# Shaping a nanobody against a NIPSNAP family protein

Our target is a NIPSNAP family protein from a Chloroflexota bacterium: MLYELREYYTEPGLMYKLHARFRNHTLAIWDRLGIEVVGFWEELVGNNQRLTYIIRFKDMADREAKWGAFISDPEWQRVKAETEADGQFVSWVENRLMRPTDYSPLS

Our starting binder is a nanobody of 114 residues: QVQLVESGGGLVQAEGSLRLSCLVSGDIFSIYSMGWYRQAPGKQREFVARINSRGSTKYADSVRGRFTISKDNSKKTLYLQMGSLQPEDTAVYYCRLNDEGDYWGQGTQVTVSS

A model of the two together, with the target as the first chain:
């Protein structure tokens, strides 16, 4: 499996909009598109403008197909337009593509 | 279907300039957070520049002061203005959309001759 760690950095005070979009829209879209979620975390100590999550794919080709489908998805396009009508609330995204080590409990 | 199509590459002499373009085609709300990356033969792909939808920018140290990233929302086009080009800038340059998803263009060749 190919794992992807993503860190979303929000504009100040706008994390609640990111949470609402994931909760109300994005997770359902990802489920329909077969994007598999490992987990979401917010920081108890550290940066309160950063949301961290991990998703996974079969391989790089699976990742390219699923991200392409998501970016092009009409429901996603409408949701992004509606939720960001007053401005973007995710300033930057960082990511790392990872494979499990042989001692990892996840494979 | 969204596509990222790079253009504007070519052969240029050292100290020359080029402007790369990346057309974002398809029915999308806005130009996402986007960037330019490059890959020389036998090397790993490396970051060049990023711009977010609010217009904030980031640059790799190797290109700071020489390259300028910009966008035109009305044309759904990302640009990279490259100045003071050196042979070390020779690479395939890729447009990347990295926001709520992550997607790459096919690349455009830039060759800087001495």
């Amino acid at each position: 499996m190919l794992y992807e760690l993503r860190e979303y950095y929000t504009e100040p005070g706008l994390m609640y909009k990111l949470h609402a979009r994931f909760r109300n829209h994005t997770l359902a879209i990802w489920d329909r598109l077969g994007i598999e979620v490992v987990g979401f975390w917010e920081e108890l100590v550290g940066n309160n403008q950063r949301l961290t999550y991990i998703i996974r794919f079969k391989d790089m080709a699976d990742r390219e197909a699923k991200w392409g489908a998501f970016i092009s998805d009409p429901e996603w396009q409408r949701v992004k337009a509606e939720t960001e009508a007053d401005g973007q609330f995710v300033s930057w995204v960082e990511n790392r593509l990872m494979r499990p080590t042989d001692y990892s409990p996840l494979s | 279907q969204v596509q990222l199509v790079e253009s504007g590459g070519g052969l240029v002499q050292a100290e020359g300039s080029l402007r790369l373009s990346c057309l974002v085609s398809g029915d999308i709300f806005s130009i996402y957070s986007m960037g330019w990356y490059r890959q020389a033969p036998g090397k790993q792909r490396e970051f060049v520049a990023r711009i977010n939808s609010r217009g904030s920018t980031k640059y790799a140290d190797s290109v700071r002061g020489r390259f300028t990233i910009s966008k035109d929302n009305s044309k759904k086009t990302l640009y990279l203005q490259m100045g003071s080009l050196q042979p070390e800038d020779t690479a395939v340059y890729y447009c990347r959309l990295n926001d709520e998803g992550d997607y790459w263009g096919q690349g455009t060749q830039v060759t800087v001759s001495s």

Let's look at the site. On the target, helices present Arg21, Arg63, Ile71, Trp76, Gln77 and Lys80. Strands supply Arg6, Tyr8, Ser91, Trp92 and Asn95, and loops add Glu11 and Gln88. The nanobody starts with its first binding loop, CDR1, on the helical part, CDR2 around target Trp92 and Gln88, and CDR3 spanning helices and strands.

Every structure and binding change here is computed, and none is measured. Numbering runs sequentially along each chain and follows no antibody scheme. Each design is built on the best so far, the current lead, which at first is the starting nanobody.

## Asn52→Tyr

Under Asn52→Tyr, the predicted affinity of this binder moves sharply downward. In CDR2, the asparagine hydrogen-bonds to the backbone of target Ser91 and rests against Trp92. Tyrosine touches both but gives up that bond, and binder Arg50 loses its own to the backbone of target Val93. Added bulk seems a poor exchange here.

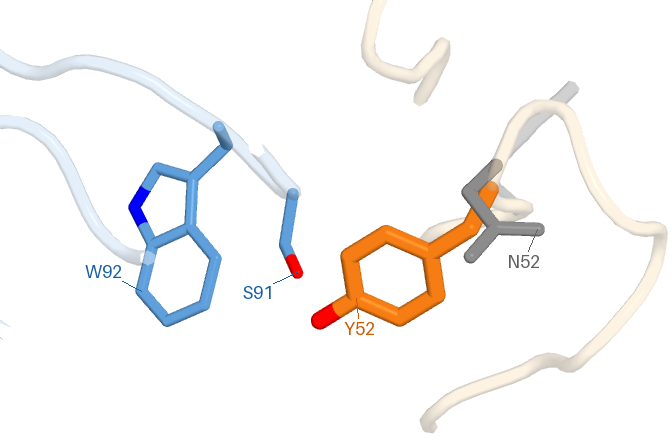
Asn52→Tyr beside Ser91 and Trp92, with the old side chain in gray, the new one in orange and target residues in blue. The close-ups each come from a single predicted structure, whose polar contacts are dashed; the text counts only contacts that most of the models share.

## Ile28→Gln, Phe29→His and Lys58→Tyr

This triple variant's affinity is estimated to be far lower than that of the current lead. Binder Ile28 lies against target Gln77, and binder Lys58 against target Trp92, whereas none of the new residues keeps a lasting contact. The nanobody also shifts. Lost packing may matter, but we cannot single out a substitution.

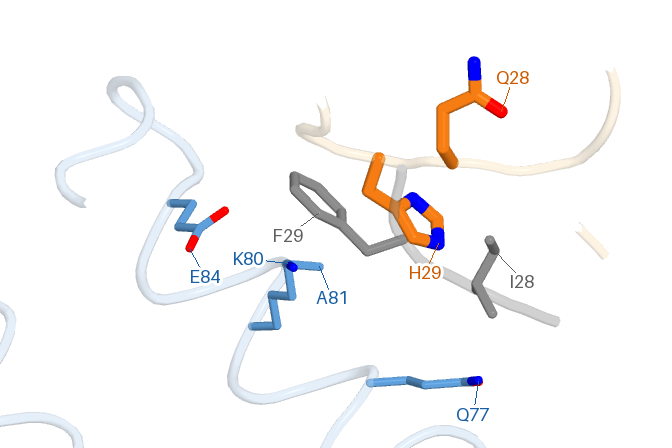
Phe29→His and Ile28→Gln with target Gln77, Lys80, Ala81 and Glu84.

## Ser33→Arg

With Ser33→Arg, interaction with the target is predicted to be strongly disfavoured. This CDR1 serine only grazes target Ser91. Arginine reaches the Val90 backbone and lies along Ser91 and Trp92, but brings its positive charge near target Lys80. The binder moves and sheds helix contacts, so repulsion and displacement may outweigh the gains in this setting.

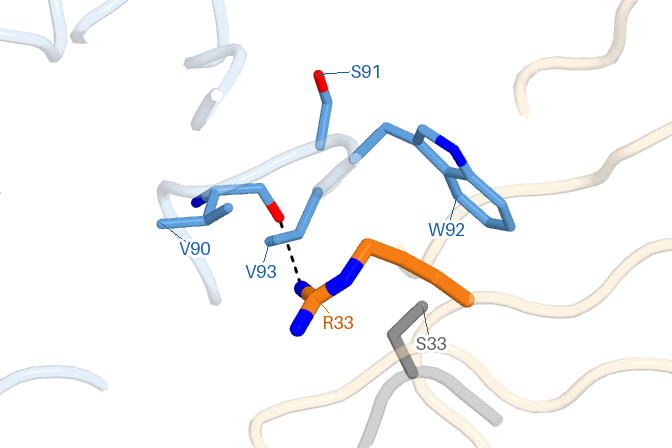
Ser33→Arg with target Val90, Ser91, Trp92 and Val93.

## Phe29→Tyr

As far as modelled binding goes, Phe29→Tyr is highly detrimental. The CDR1 phenylalanine has no stable partner on the target. Tyrosine finds target Gln77, but binder Ile28 loses its place there, and in the altered pose binder Val2 leaves target Ile71 and Ser72. A new contact can apparently cost more than it brings.

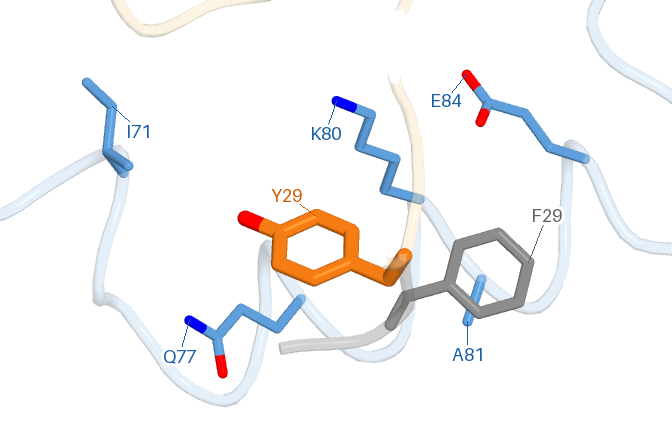
Phe29→Tyr with target Ile71, Gln77, Lys80 and Glu84.

## Arg54→Asn

Should Arg54→Asn be made, recognition of the target is predicted to deteriorate badly. From CDR2, the arginine forms a salt bridge with target Glu11 and a hydrogen bond to the Gln88 backbone. Asparagine, shorter and neutral, hardly reaches Glu11. The likely lesson is that this acidic spot suits a long, positive side chain.

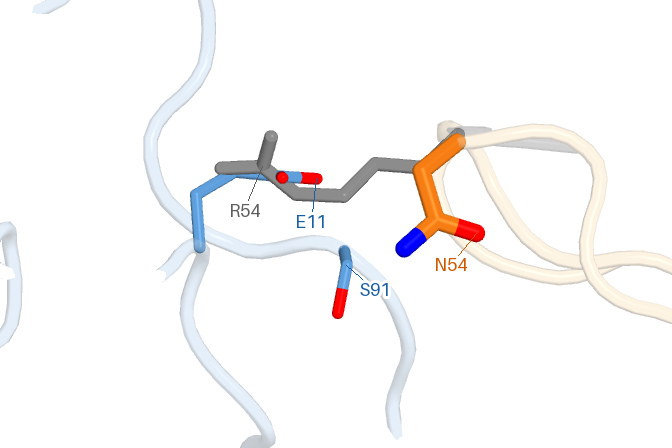
Arg54→Asn with target Glu11 and Ser91.

## Tyr32→Phe

Tyr32→Phe in the binder is expected to lower affinity greatly. Either ring sits against target Lys80, and the variant even adds contacts elsewhere, so the contacts do not explain the drop. All we remove is a CDR1 hydroxyl, which suggests that this group matters.

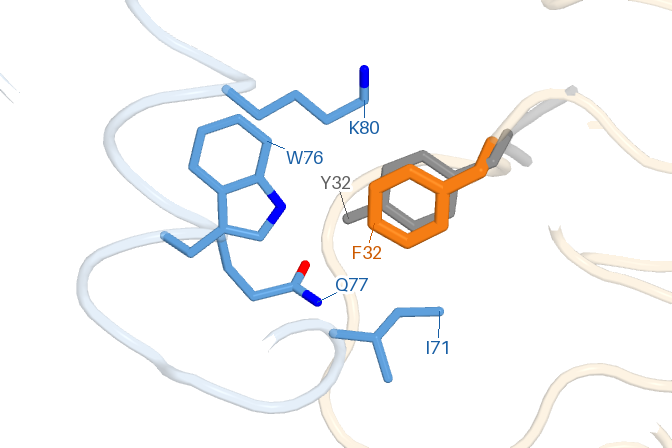
Tyr32→Phe with target Ile71, Trp76, Gln77 and Lys80.

## Ile51→Tyr

Under Ile51→Tyr, computed affinity falls steeply. The CDR2 isoleucine merely brushes target Trp92, and tyrosine finds no regular partner. Yet binder contacts with target Ser72, Gln77 and Val93 disappear. The effect is perhaps indirect, with the larger ring disturbing the nanobody's own loop.

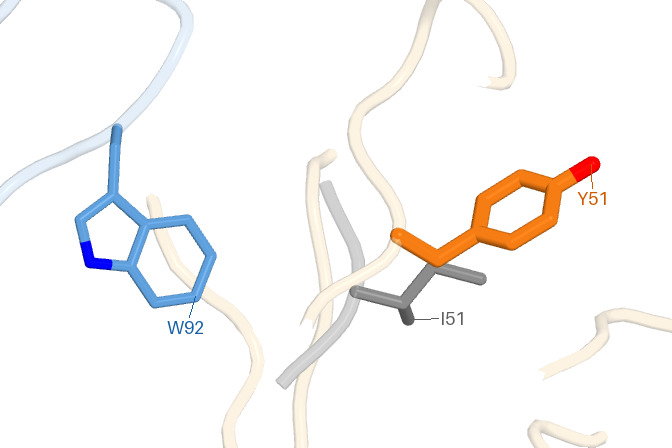
Ile51→Tyr with target Trp92.

## Ser33→Arg, Arg50→Thr and Ser56→Arg

This combination's affinity is estimated to be higher than that of the current lead, and we carry all three substitutions forward. Both serines are marginal at the interface. In their place, Arg33 hydrogen-bonds to the backbone of target Val90 and Ser91, and Arg56 pairs with target Glu11. Binder Thr50 stays against target Trp92, giving up the old arginine's links to Val93 and Glu94.

Remember that Ser33→Arg alone fares badly. Perhaps removing Arg50 makes room for a new positive side chain, or perhaps the Arg56 salt bridge pays for it. The credit belongs to the set.

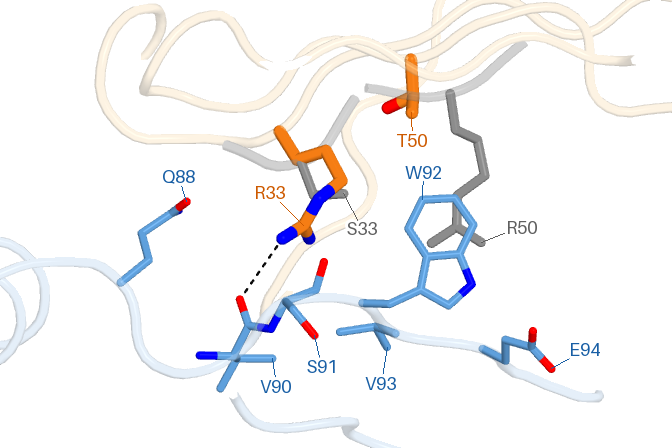
Ser33→Arg and Arg50→Thr with target Gln88 and Val90 through Glu94.

## Glu100→Asn

With Glu100→Asn, the modelled interaction is heavily disfavoured. In the current lead, this CDR3 glutamate forms salt bridges with target Arg21 and Lys80 and nestles against Tyr8, Phe70 and Trp76. The variant cannot be placed reliably on the target, so we have no new contacts to inspect. Losing the negative charge is a plausible cause.

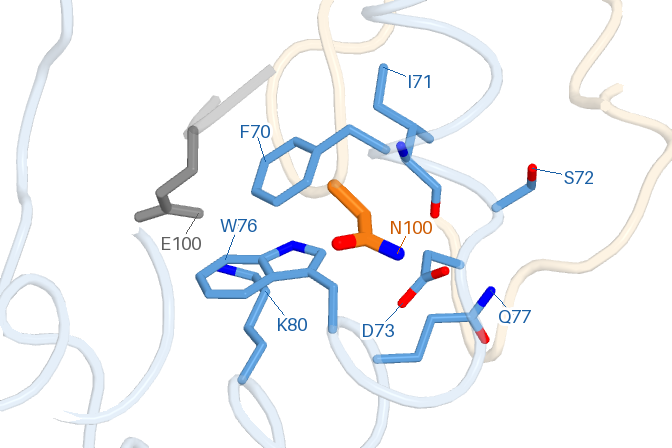
Glu100→Asn with target Phe70, Ile71, Trp76 and Lys80.

## Ser53→Ala

For predicted binding, Ser53→Ala is about neutral. Serine and alanine both just skim target Gln88, so this CDR2 hydroxyl appears dispensable in the current lead. With no clear gain, we keep the serine.

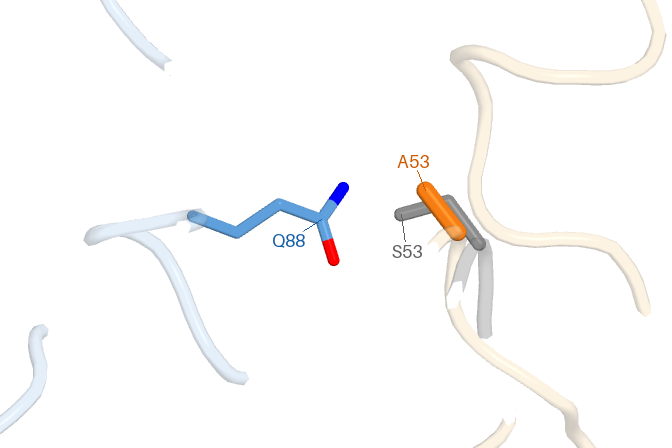
Ser53→Ala with target Gln88.

## Asn52→Tyr alongside Arg33, Thr50 and Arg56

Should Asn52→Tyr be made in this newer background, recognition is expected to deteriorate severely. The asparagine now has only a glancing contact with target Gln88. Tyrosine presses on Gln88 and Ser91 and bonds to the Ser91 backbone, but the binder loses contacts with target Glu84, Trp92 and Arg63. In both backgrounds, fitting the ring seems to cost interactions elsewhere.

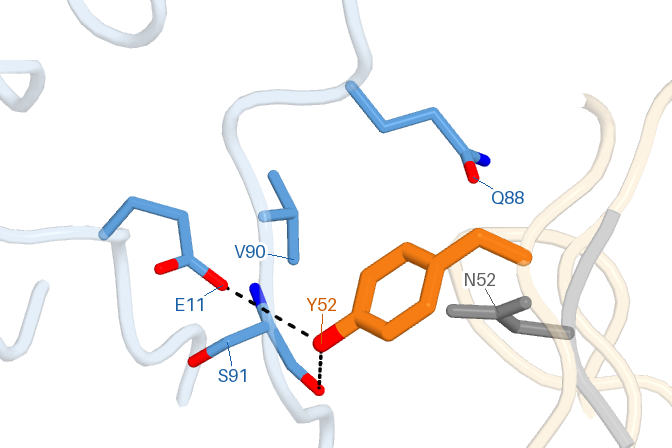
Asn52→Tyr with target Glu11, Gln88, Val90 and Ser91.

## Ser53→Phe

Ser53→Phe is expected to cut affinity substantially. Where serine scarcely meets target Gln88, phenylalanine spreads across Glu11, Gln88, Val90 and Ser91. The nanobody repositions, pulling its Val2 and Ile31 off the helical surface. Since alanine is tolerated, size is the likely problem.

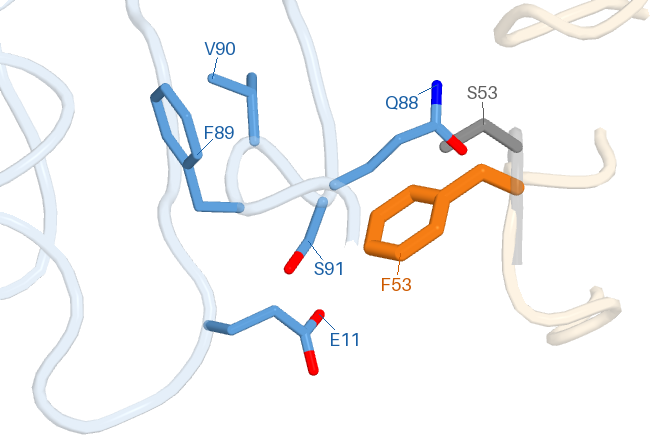
Ser53→Phe with target Glu11, Gln88, Val90 and Ser91.

## Ile28→Leu, Arg54→Asn and Asp102→Gly

Under these three substitutions, predicted affinity moves far downward. Leucine preserves the contact that Ile28 now makes with target Ile71. Asn54 loses the arginine's bond to the backbone of target Glu84. In CDR3, glycine gives up the aspartate's salt bridge with target Arg63 and hydrogen bond to Asn95. Binder Arg56 also parts from target Glu11. Any of these polar losses could contribute.

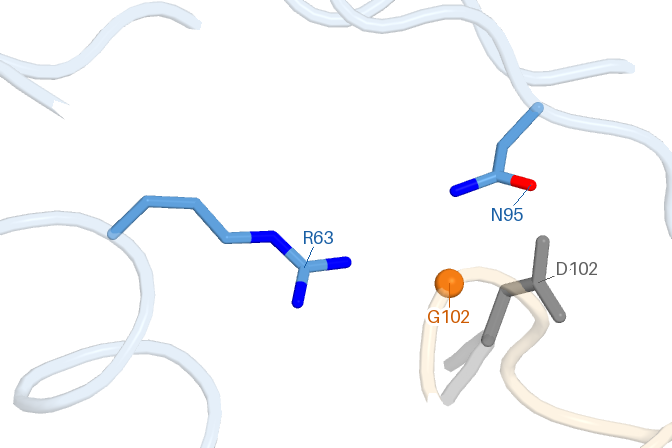
Asp102→Gly with target Arg63 and Asn95.

## Tyr32→Lys

The Tyr32→Lys variant's affinity is estimated to be far below that of the current lead. Here the tyrosine lies against target Ile71 and Lys80 and hydrogen-bonds to Trp76 and the Ile71 backbone. Lysine yields no trustworthy model of the complex. Taken with the phenylalanine result, this suggests a need for the whole tyrosine, hydroxyl included.

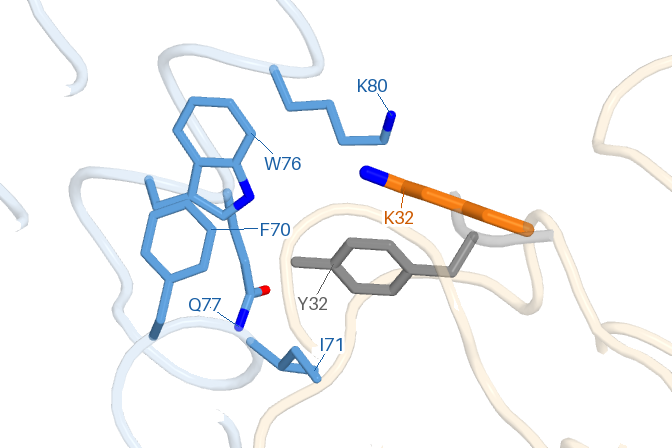
Tyr32→Lys with target Ile71, Trp76 and Lys80.

## Arg33→Ile, Arg56→Phe and Gly101→Arg

With this trio, interaction is predicted to be strongly disfavoured. We remove the arginines that engage target Val90, Ser91 and Glu11, and put a long, charged residue into CDR3 near target Arg6, Trp67, Phe70 and Ile71. No dependable binding arrangement emerges. Lost polar bonds and crowding are both possible causes, and we cannot separate them.

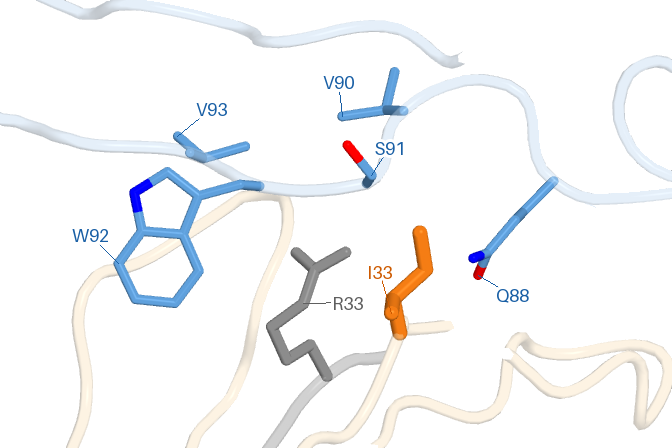
Arg33→Ile with target Gln88, Val90, Ser91 and Trp92.

## Asp102→Lys

As far as computed binding goes, Asp102→Lys is very detrimental. The aspartate sits near target Glu4, a like charge, but pairs with Arg63 and bonds to Asn95. With lysine, the binder's placement becomes uncertain. Attraction to target Arg63 probably matters more than relief from Glu4.

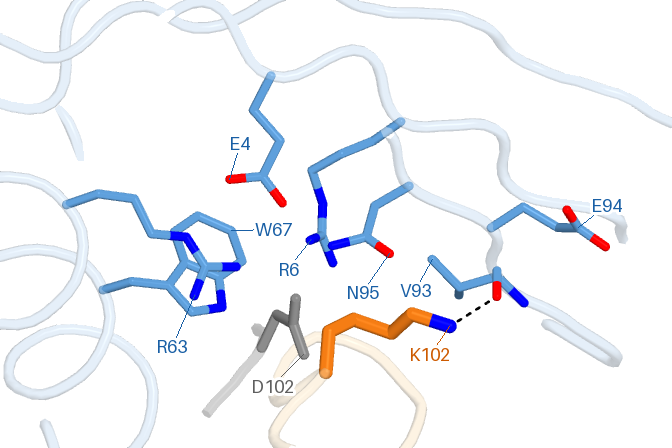
Asp102→Lys with target Glu4, Arg6, Arg63 and Asn95.

## Leu97→Ile

Should Leu97→Ile be made, recognition is predicted to improve, and this design becomes the current lead. Both CDR3 side chains lean on target Ile71, so the contacts offer no explanation. Isoleucine branches closer to the backbone and might steady the loop, though that is conjecture.

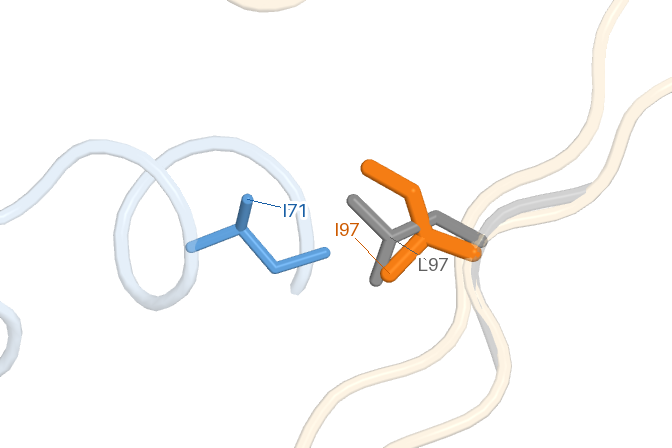
Leu97→Ile with target Ile71.

## Arg96→Leu

Arg96→Leu is expected to lower affinity. The CDR3 arginine hydrogen-bonds to target Asn95, which leucine's side chain cannot do. Binder Asp102 loses its bond to Asn95 as well, and binder Arg33 comes away from target Trp92. The arginine, which we keep, may help organise a small polar network.

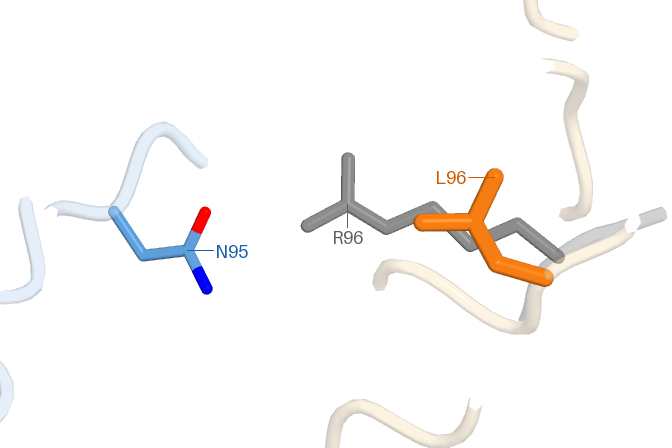
Arg96→Leu with target Asn95.

## Asp27→Ile

Under Asp27→Ile, predicted affinity moves upward, and the substitution stays. The CDR1 aspartate makes only faint contact with target Gln77, whereas isoleucine settles onto Ile71 and Ser72. Binder Ile28 engages target Gln77 again, although binder Ile97 leaves target Ile71. A nonpolar side chain seems the better match for this helical patch.

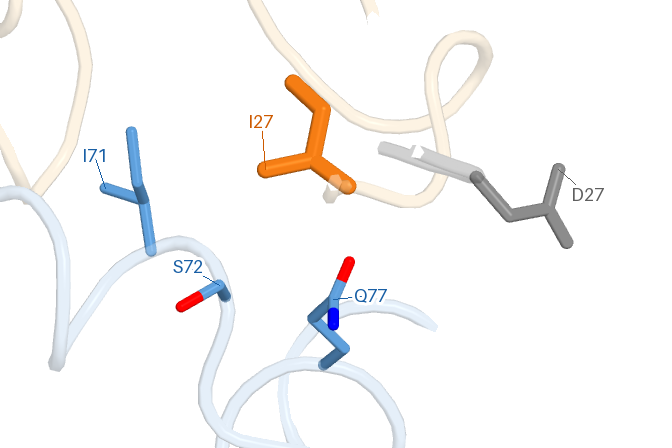
Asp27→Ile with target Ile71, Ser72 and Gln77.

## Asp27→Ile, Ser33→Arg, Arg50→Thr, Ser56→Arg and Leu97→Ile together

That last design is our best overall. It carries these five substitutions, has a confidently modelled interface and is predicted to bind far better than the starting nanobody.

Here is its sequence: QVQLVESGGGLVQAEGSLRLSCLVSGIIFSIYRMGWYRQAPGKQREFVATINSRGRTKYADSVRGRFTISKDNSKKTLYLQMGSLQPEDTAVYYCRINDEGDYWGQGTQVTVSS

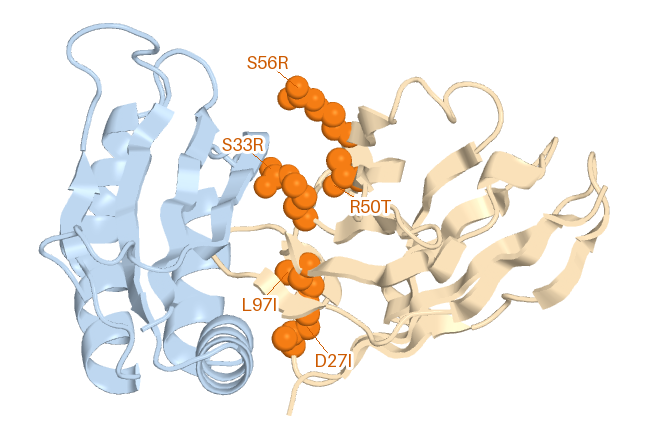
The final complex, with the target in pale blue, the binder in pale orange and the substituted side chains as orange spheres.

So what does this target want from a binder? On its helical surface, the predictions favour nonpolar packing around target Ile71, with isoleucine at binder position 27 and a hydrogen-bonding tyrosine at 32. In CDR3, they favour acids at 100 and 102, facing target Arg21, Lys80 and Arg63, and an arginine at 96 to reach target Asn95. They also prefer isoleucine at binder position 97, for unclear reasons.

Along the target's strands and loops, the predictions favour binder Arg33, Thr50 and Arg56 as a set, which bonds to the backbone of target Val90 and Ser91, touches Trp92 and pairs with Glu11. They also support keeping binder Arg54.

They argue against aromatic bulk at binder positions 51 to 53, tyrosine at 29, and removing or reversing the charges at 100 and 102. Above all, they favour new contacts that leave the nanobody seated on both the helices and the strands.